The surface we are looking at is a mostly helical patch on a DUF3887 domain-containing protein from Pseudodesulfovibrio. It mixes exposed hydrophobic side chains with glutamines and a cluster of charged residues, and a nanobody of 112 residues covers it. All the structures here are computed, and every verdict comes from a prediction about the interface, not from a measured affinity.

Target sequence: MRIRYYLATGLLVLLLASPSPSAAFEASGWKQQGPEFHAEQFFDLMVEGRVEDAFKTLMGKERTDTVIELKQELERECEKSGNPLGYEQIFKQRVGKSLIRLRYLLLFPKMPKTFDIYYYNPDGQGWNLRTFTYGRDIKSAFNQ

Starting nanobody: EVQLVESGGGLVQAGGSLRLSCVASGITISRAYLAWYRQPPGNERDWVATIYRSGIEYADSVKGRFTVSRDNAKNTLYLQMNSLEPEDTATYYCWDIINYIWGQGTLVTVSS

Predicted starting complex, target first:
Amino acid sequence: MRIRYYLATGLLVLLLASPSPSAAFEASGWKQQGPEFHAEQFFDLMVEGRVEDAFKTLMGKERTDTVIELKQELERECEKSGNPLGYEQIFKQRVGKSLIRLRYLLLFPKMPKTFDIYYYNPDGQGWNLRTFTYGRDIKSAFNQ
Amino acid sequence: EVQLVESGGGLVQAGGSLRLSCVASGITISRAYLAWYRQPPGNERDWVATIYRSGIEYADSVKGRFTVSRDNAKNTLYLQMNSLEPEDTATYYCWDIINYIWGQGTLVTVSS
């Protein structure tokens, strides 16, 4: 899966290409445990200031190069303002049985950052990350 | 450079206990995000437990019977398995979530 992102008025949208059938290790990781398990590994590592490691767990080691600019931005934020103090899931939206959107706030000391993370499970055999969006300003937490 | 080596597998009777070890090199256990998985004969790998820096999560099928712990001095992750059942028969693997490294596995056989 390749991730592409688009910059729009304070909101960065990152689109992931659908993965080929993955190797057993990728398929068996977080996909059976579910979306929150997967997302919260990412946020735990972000709270530790381990931005590169966080994106490896979110997207897989090979795909993290597609978001180099976002990783650098978040690393600079950790250096400038301190590591995030925590994170909160602020809602979960389900569309049918097969599609879930999770919204999290990542709580940097001065300003939250918003992540929407989209997961897809068409056959019930495991969740797949499809895309996420990143919001730089506080208004993104309030948008639908 | 990162290596995980499991050991401690063997044959045990139902109701028994066994402790598996996963010795790490190239990473520091205290900072690692690691998981235990198992592969029953003829089946896909199933998640058993994950240890984060901040906590431990268990699959429902093993809660209360299995315990994960670290020994930072030995750079080793343990899986203590109690009240073993025949359904626990599998090859057990240690997995590095961040670096995508599997160990080679250790076989556990639980007899009736």

We number residues sequentially along each chain, without an antibody numbering scheme. In the starting model, the binder's CDR1 and CDR2 loops reach the target's Phe37, Gln41 and the charged stretch from Asp44 to Arg50. CDR3 lies against target residues including Phe25, Leu45 and Asp53, while the framework meets the target's Ser28, Gly29 and Gln33. Each design makes one replacement in the current lead, which at first is this starting nanobody.

## Design 1: Ile98Met

Ile98Met, in CDR3, leaves the binder's predicted hold on the target far looser than that of the current lead. The isoleucine rests against the target's Leu45 and Asp53, whereas with methionine the complex has no reliable placement. Both side chains are hydrophobic, so we may infer that shape matters: isoleucine is compact and branched, methionine long and flexible. We keep the isoleucine.

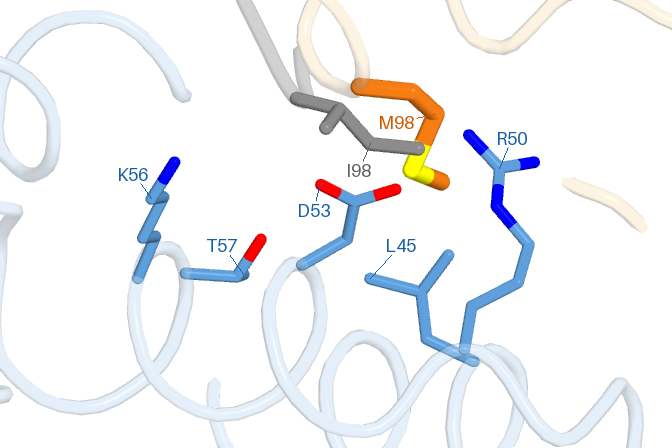
Ile98Met beside target Leu45, Asp53 and Lys56, with the old side chain gray, the new one orange and target residues blue. Dashes in these pictures mark polar contacts in a single prediction; only those that persist from model to model count as bonds in the text.

## Design 2: Thr50Glu

Swapped into the current lead, the CDR2 replacement Thr50Glu severely impairs predicted binding. Threonine leans on the target's Phe37, and the glutamate version yields no dependable model of the complex. A plausible reason is the cost of taking a negative charge out of water and setting it beside an aromatic ring. The lead is unchanged.

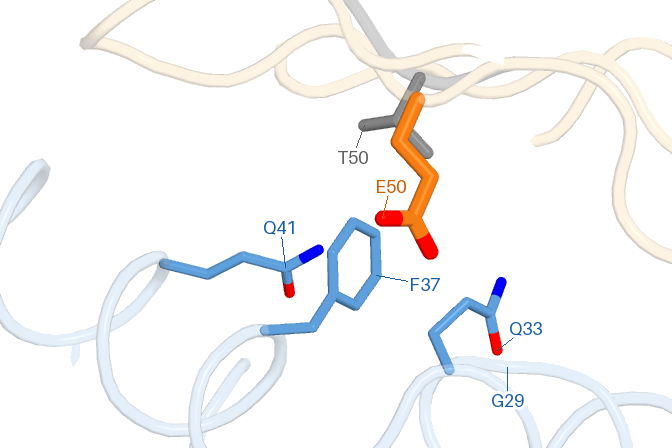
Thr50Glu, laid onto the earlier design's pose, with target Gln33, Phe37 and Gln41.

## Design 3: Thr50Gln

Introduced into this binder, Thr50Gln is a predicted improvement. Glutamine keeps the contact with target Phe37 and adds a hydrogen bond to target Gln41. Elsewhere, the binder's Ser54 forms hydrogen bonds with target Asp44 and its Trp47 reaches target Gly29, though its Ile97 leaves target Gln41.

Glutamine is almost the same size as glutamate, but it is neutral and can donate hydrogen bonds as well as accept them. That suggests the previous design's trouble lies in charge rather than length. We carry Gln50 forward.

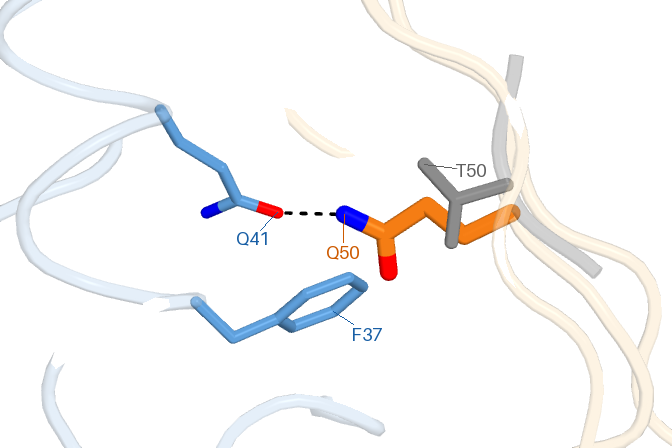
Thr50Gln with target Phe37 and Gln41.

## Design 4: Tyr58His

Tyr58His, in CDR2, leaves the modelled grip on the target about as it was. Tyrosine only grazes the target's Gln33, and histidine makes no consistent contact. The binder also loses the backbone hydrogen bond from Ser54 to target Asp44 and the contact of Trp95 with target Ala27, at little apparent cost. This position seems peripheral, and the current lead keeps its tyrosine.

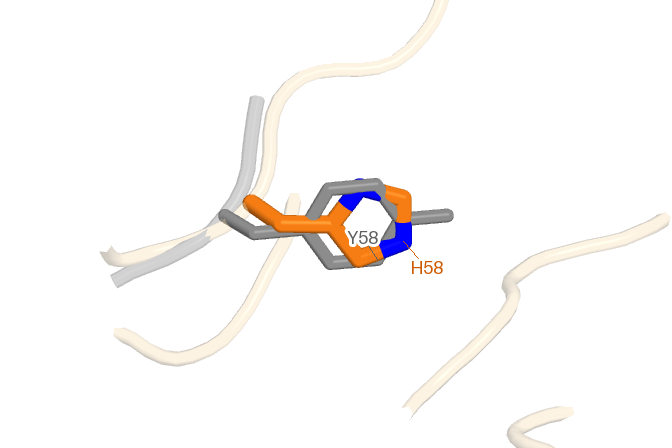
Tyr58His, with no target residue close enough to be drawn.

## Design 5: Tyr33Phe

Placed in the current lead, Tyr33Phe in CDR1 sharply weakens predicted binding. The tyrosine lies against the target's Asp44 and Leu45 and forms a hydrogen bond to its Glu48. Phenylalanine keeps the ring and lacks only the hydroxyl, yet the binder no longer settles into a trustworthy position. The bond to Glu48 is therefore probably an anchor, and Tyr33 stays.

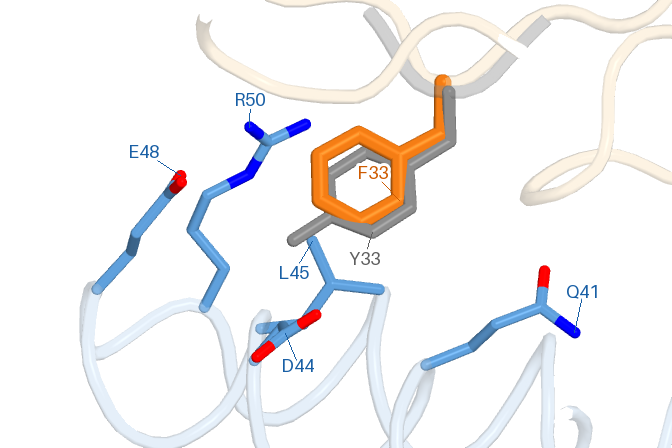
Tyr33Phe with target Asp44, Leu45 and Glu48.

## Design 6: Ile98Phe

In this binder, Ile98Phe is a major setback for predicted binding. Where isoleucine fits against target Leu45 and Asp53, phenylalanine gives no convincing complex. A broad, rigid ring may be too bulky for the space. As with methionine, being hydrophobic does not seem sufficient, and the replacement is dropped.

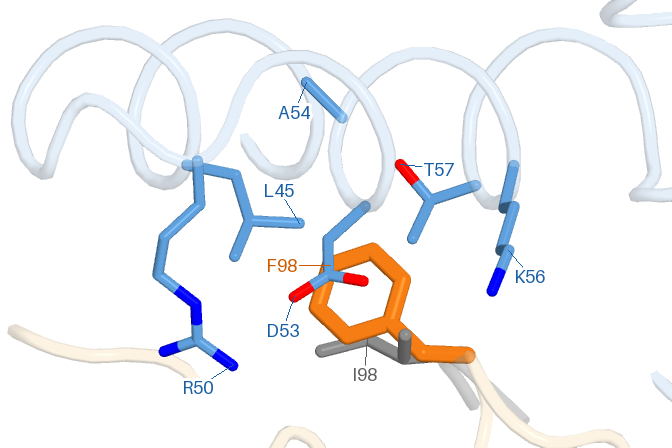
Ile98Phe, laid onto the earlier design's pose, with target Leu45, Asp53, Ala54 and Lys56.

## Design 7: Ile98Arg

Ile98Arg makes the computed hold much looser than the current lead's. Isoleucine's contacts with target Leu45 and Asp53 give way to a complex whose arrangement is uncertain. Arginine could in principle pair with that aspartate, but it is a long, charged partner for a leucine, and the target's positive Arg50 and Lys56 are nearby. Poor fit and repulsion may both contribute. The current lead stands.

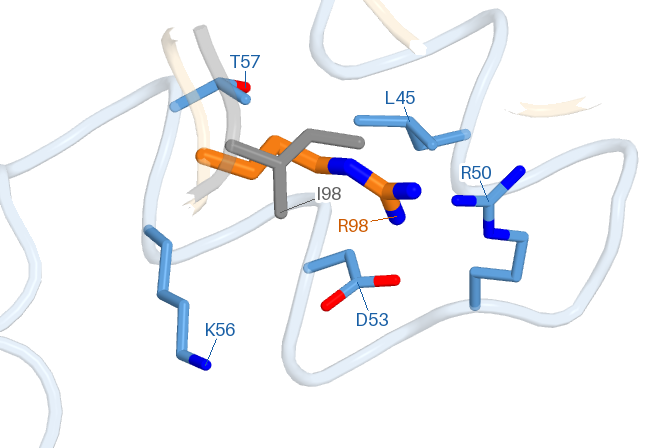
Ile98Arg, laid onto the earlier design's pose, with target Leu45, Arg50, Asp53 and Lys56.

## Design 8: Arg31Met

Swapped into CDR1 of the current lead, Arg31Met impairs predicted binding. The binder's arginine lies against the target's Arg50, positive beside positive, and forms a backbone hydrogen bond to it. Methionine removes the like charge and keeps that bond, but loses the packing, and the binder shifts.

The binder's Tyr37 and Tyr100 gain hydrogen bonds to target Gln33 and the Thr57 backbone, respectively. However, its Trp47 leaves target Gly29, and its Arg53 and the Ser54 backbone lose contact with target Asp44. Arginines can stack despite their charge, so this pair may help seat the loop. We retain Arg31.

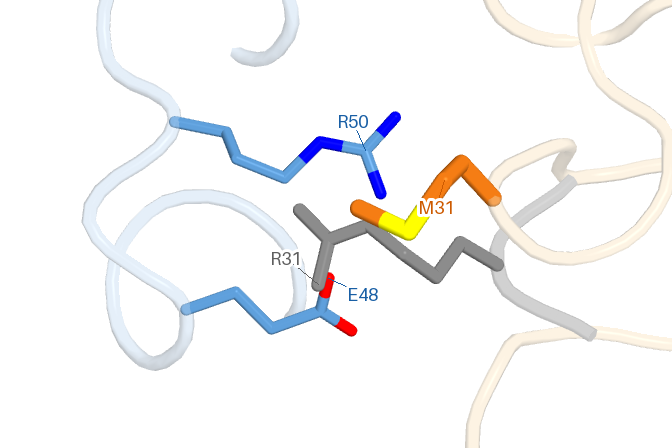
Arg31Met with target Glu48 and Arg50.

## Design 9: Ile98Thr

Introduced into the binder, Ile98Thr is a large predicted setback. Threonine branches near the backbone just as isoleucine does, but it is shorter and polar. The fit against target Leu45 and Asp53 is replaced by no reliable arrangement at all. Taken with methionine, phenylalanine and arginine, this suggests a site that needs isoleucine's size, shape and hydrophobicity together. Ile98 remains.

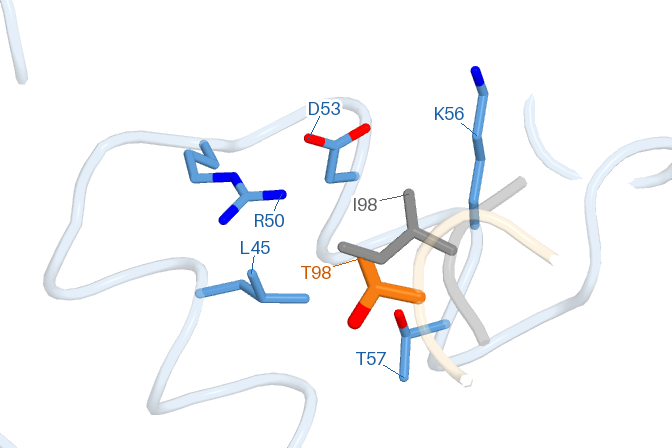
Ile98Thr with target Leu45, Asp53 and Lys56.

## Design 10: Tyr52Ile

Tyr52Ile, in CDR2, leaves the predicted hold far tighter than that of the current lead. There, the tyrosine rests on target Asp44, while the new isoleucine only brushes target Gln41, so the local contacts do not explain the gain.

The binder does shift, however. Its Trp95 gains contact with target Ser28 and Gly29 while leaving Ala27, and its Tyr100 reaches target Ser28. Its Trp47 and Glu57 leave target Gly29 and Phe37, respectively. Removing a bulky ring perhaps lets CDR3 sit more comfortably. Ile52 joins Gln50 in the current lead.

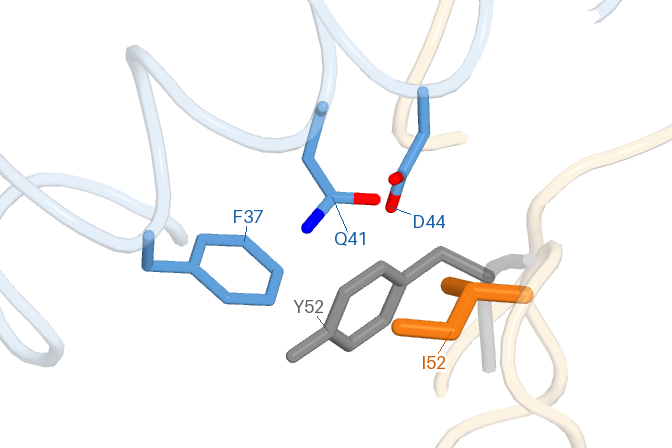
Tyr52Ile with target Phe37, Gln41 and Asp44.

## Design 11: Tyr33Lys

Put into the current lead, Tyr33Lys greatly impairs predicted binding. Tyrosine covers target Asp44 and Leu45 while bonding to target Glu48. Lysine might seem a natural partner for those acids, but it produces no credible placement of the binder. Since phenylalanine also fares badly, the site probably needs both the ring and its hydroxyl. We keep Tyr33.

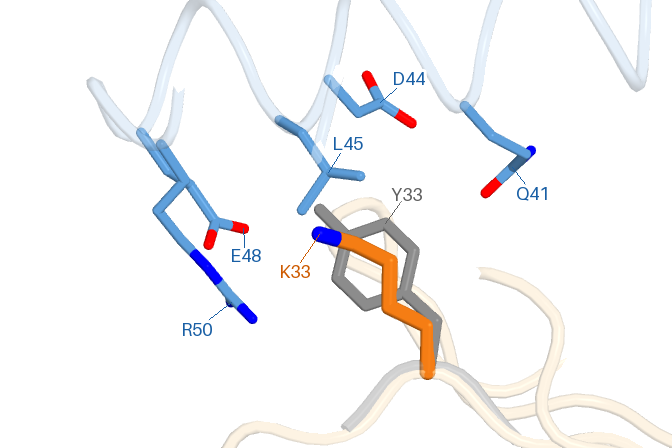
Tyr33Lys, laid onto the earlier design's pose, with target Asp44, Leu45 and Glu48.

## Design 12: Trp95Asn

In this binder's CDR3, Trp95Asn is a severe setback for modelled binding. Tryptophan spreads across the target's Ser28, Gly29 and Trp30, while asparagine makes no lasting contact. Glycine has no side chain, so it leaves backbone exposed for a flat ring to cover. The small amide presumably cannot span that surface, and Trp95 is retained.

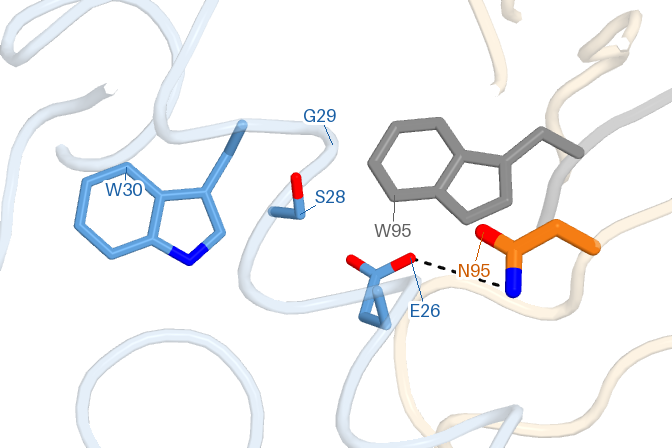
Trp95Asn with target Ser28, Gly29 and Trp30.

## Design 13: Ile97Met

Ile97Met, also in CDR3, tightens the predicted hold relative to the current lead. Isoleucine touches target Gln41, whereas methionine lies against target Trp30, and its flexible, sulfur-containing chain is a good chemical match for an aromatic ring. The binder's Tyr33 also gains target Gln41 and its Tyr100 gains target Ala24 and Met59, while its Arg53 loses target Val47. The benefit may be spread across these changes. We carry Met97 forward.

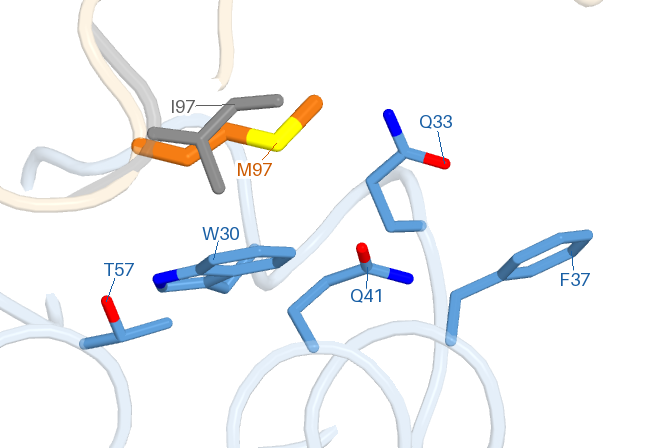
Ile97Met with target Trp30, Phe37 and Gln41.

## Design 14: Met97Thr

Swapped into the current lead, Met97Thr does not appreciably alter predicted binding. Threonine still touches target Trp30 and adds a hydrogen bond to target Gln41. The binder's Glu57 regains target Phe37, but its Tyr33 loses target Asp44 and its Tyr100 loses target Met59. These exchanges appear to balance. Reaching Trp30, which both residues do, may matter more than having a sulfur. Met97 stays.

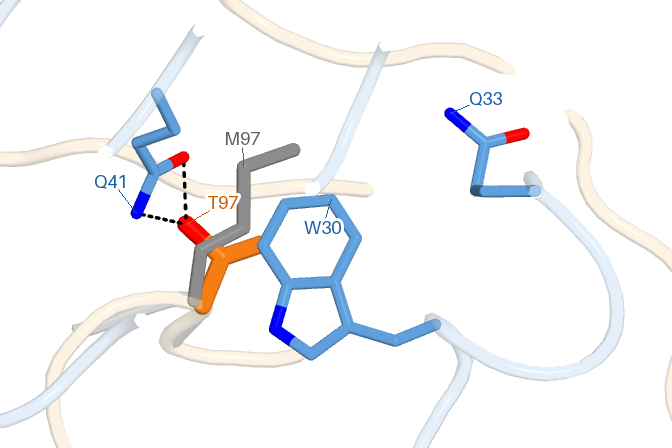
Met97Thr with target Trp30, Gln33 and Gln41.

## Design 15: Arg53Leu

Introduced into CDR2, Arg53Leu is a heavy predicted loss for binding. Arginine lies along target Asp44 and Glu48 and forms a salt bridge with the latter. Leucine touches both acids but cannot pair with their charge, which is the likeliest cause. Further away, the binder's Arg45, Tyr100 and Trp102 lose contacts with target Gln32, Met59 and Ser28, respectively, and a new bond from its Met97 backbone to target Thr57 does not compensate. We keep Arg53.

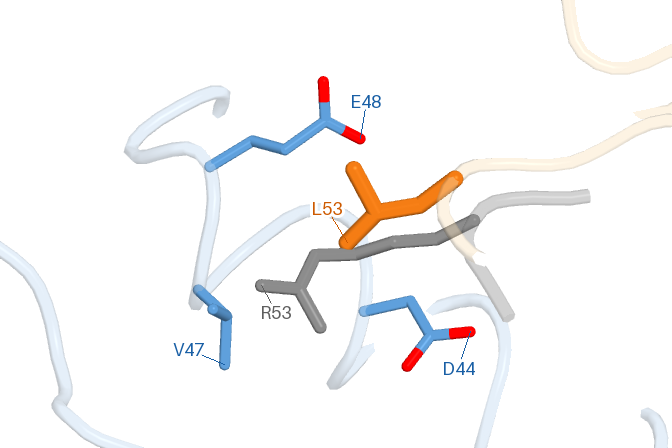
Arg53Leu with target Asp44, Val47 and Glu48.

## What this target wants

The best design overall carries Thr50Gln, Tyr52Ile and Ile97Met. It is predicted to bind far better than the starting nanobody, and its interface is modelled with confidence.

Final nanobody: EVQLVESGGGLVQAGGSLRLSCVASGITISRAYLAWYRQPPGNERDWVAQIIRSGIEYADSVKGRFTVSRDNAKNTLYLQMNSLEPEDTATYYCWDMINYIWGQGTLVTVSS

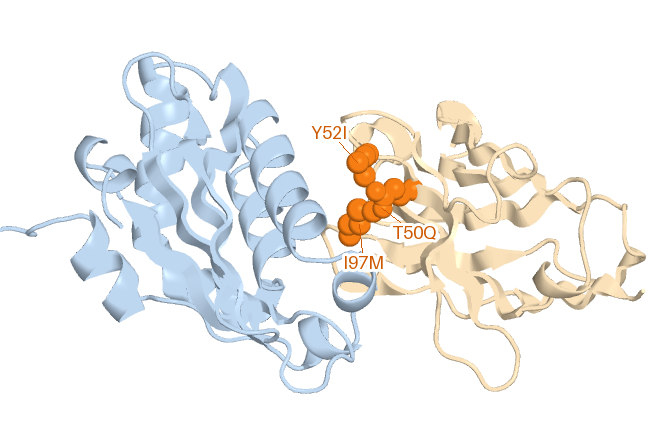
The whole final complex, with the target pale blue, the binder pale orange and the side chains that differ from the start as orange spheres.

Around the target's charged cluster, the predictions favor specific partners on the binder. These are tyrosine at 33 to cover Leu45 and bond to Glu48, arginine at 53 for the salt bridge to Glu48, isoleucine at 98 against Leu45 and Asp53, and arginine at 31 beside Arg50.

Over the target's Ser28, Gly29 and Trp30, they favor a broad tryptophan at binder position 95, with methionine or threonine at 97 reaching Trp30. The binder's Tyr37, Tyr100 and Trp102 also make contacts in this region, though no replacement tests them. In CDR2, the predictions prefer isoleucine to tyrosine at 52 and a neutral glutamine at 50, which in the final model bonds to target Gln33.

They argue against a negative charge at binder position 50, losing the charge at 53, shrinking Trp95, and even modest-looking replacements of Tyr33 or Ile98.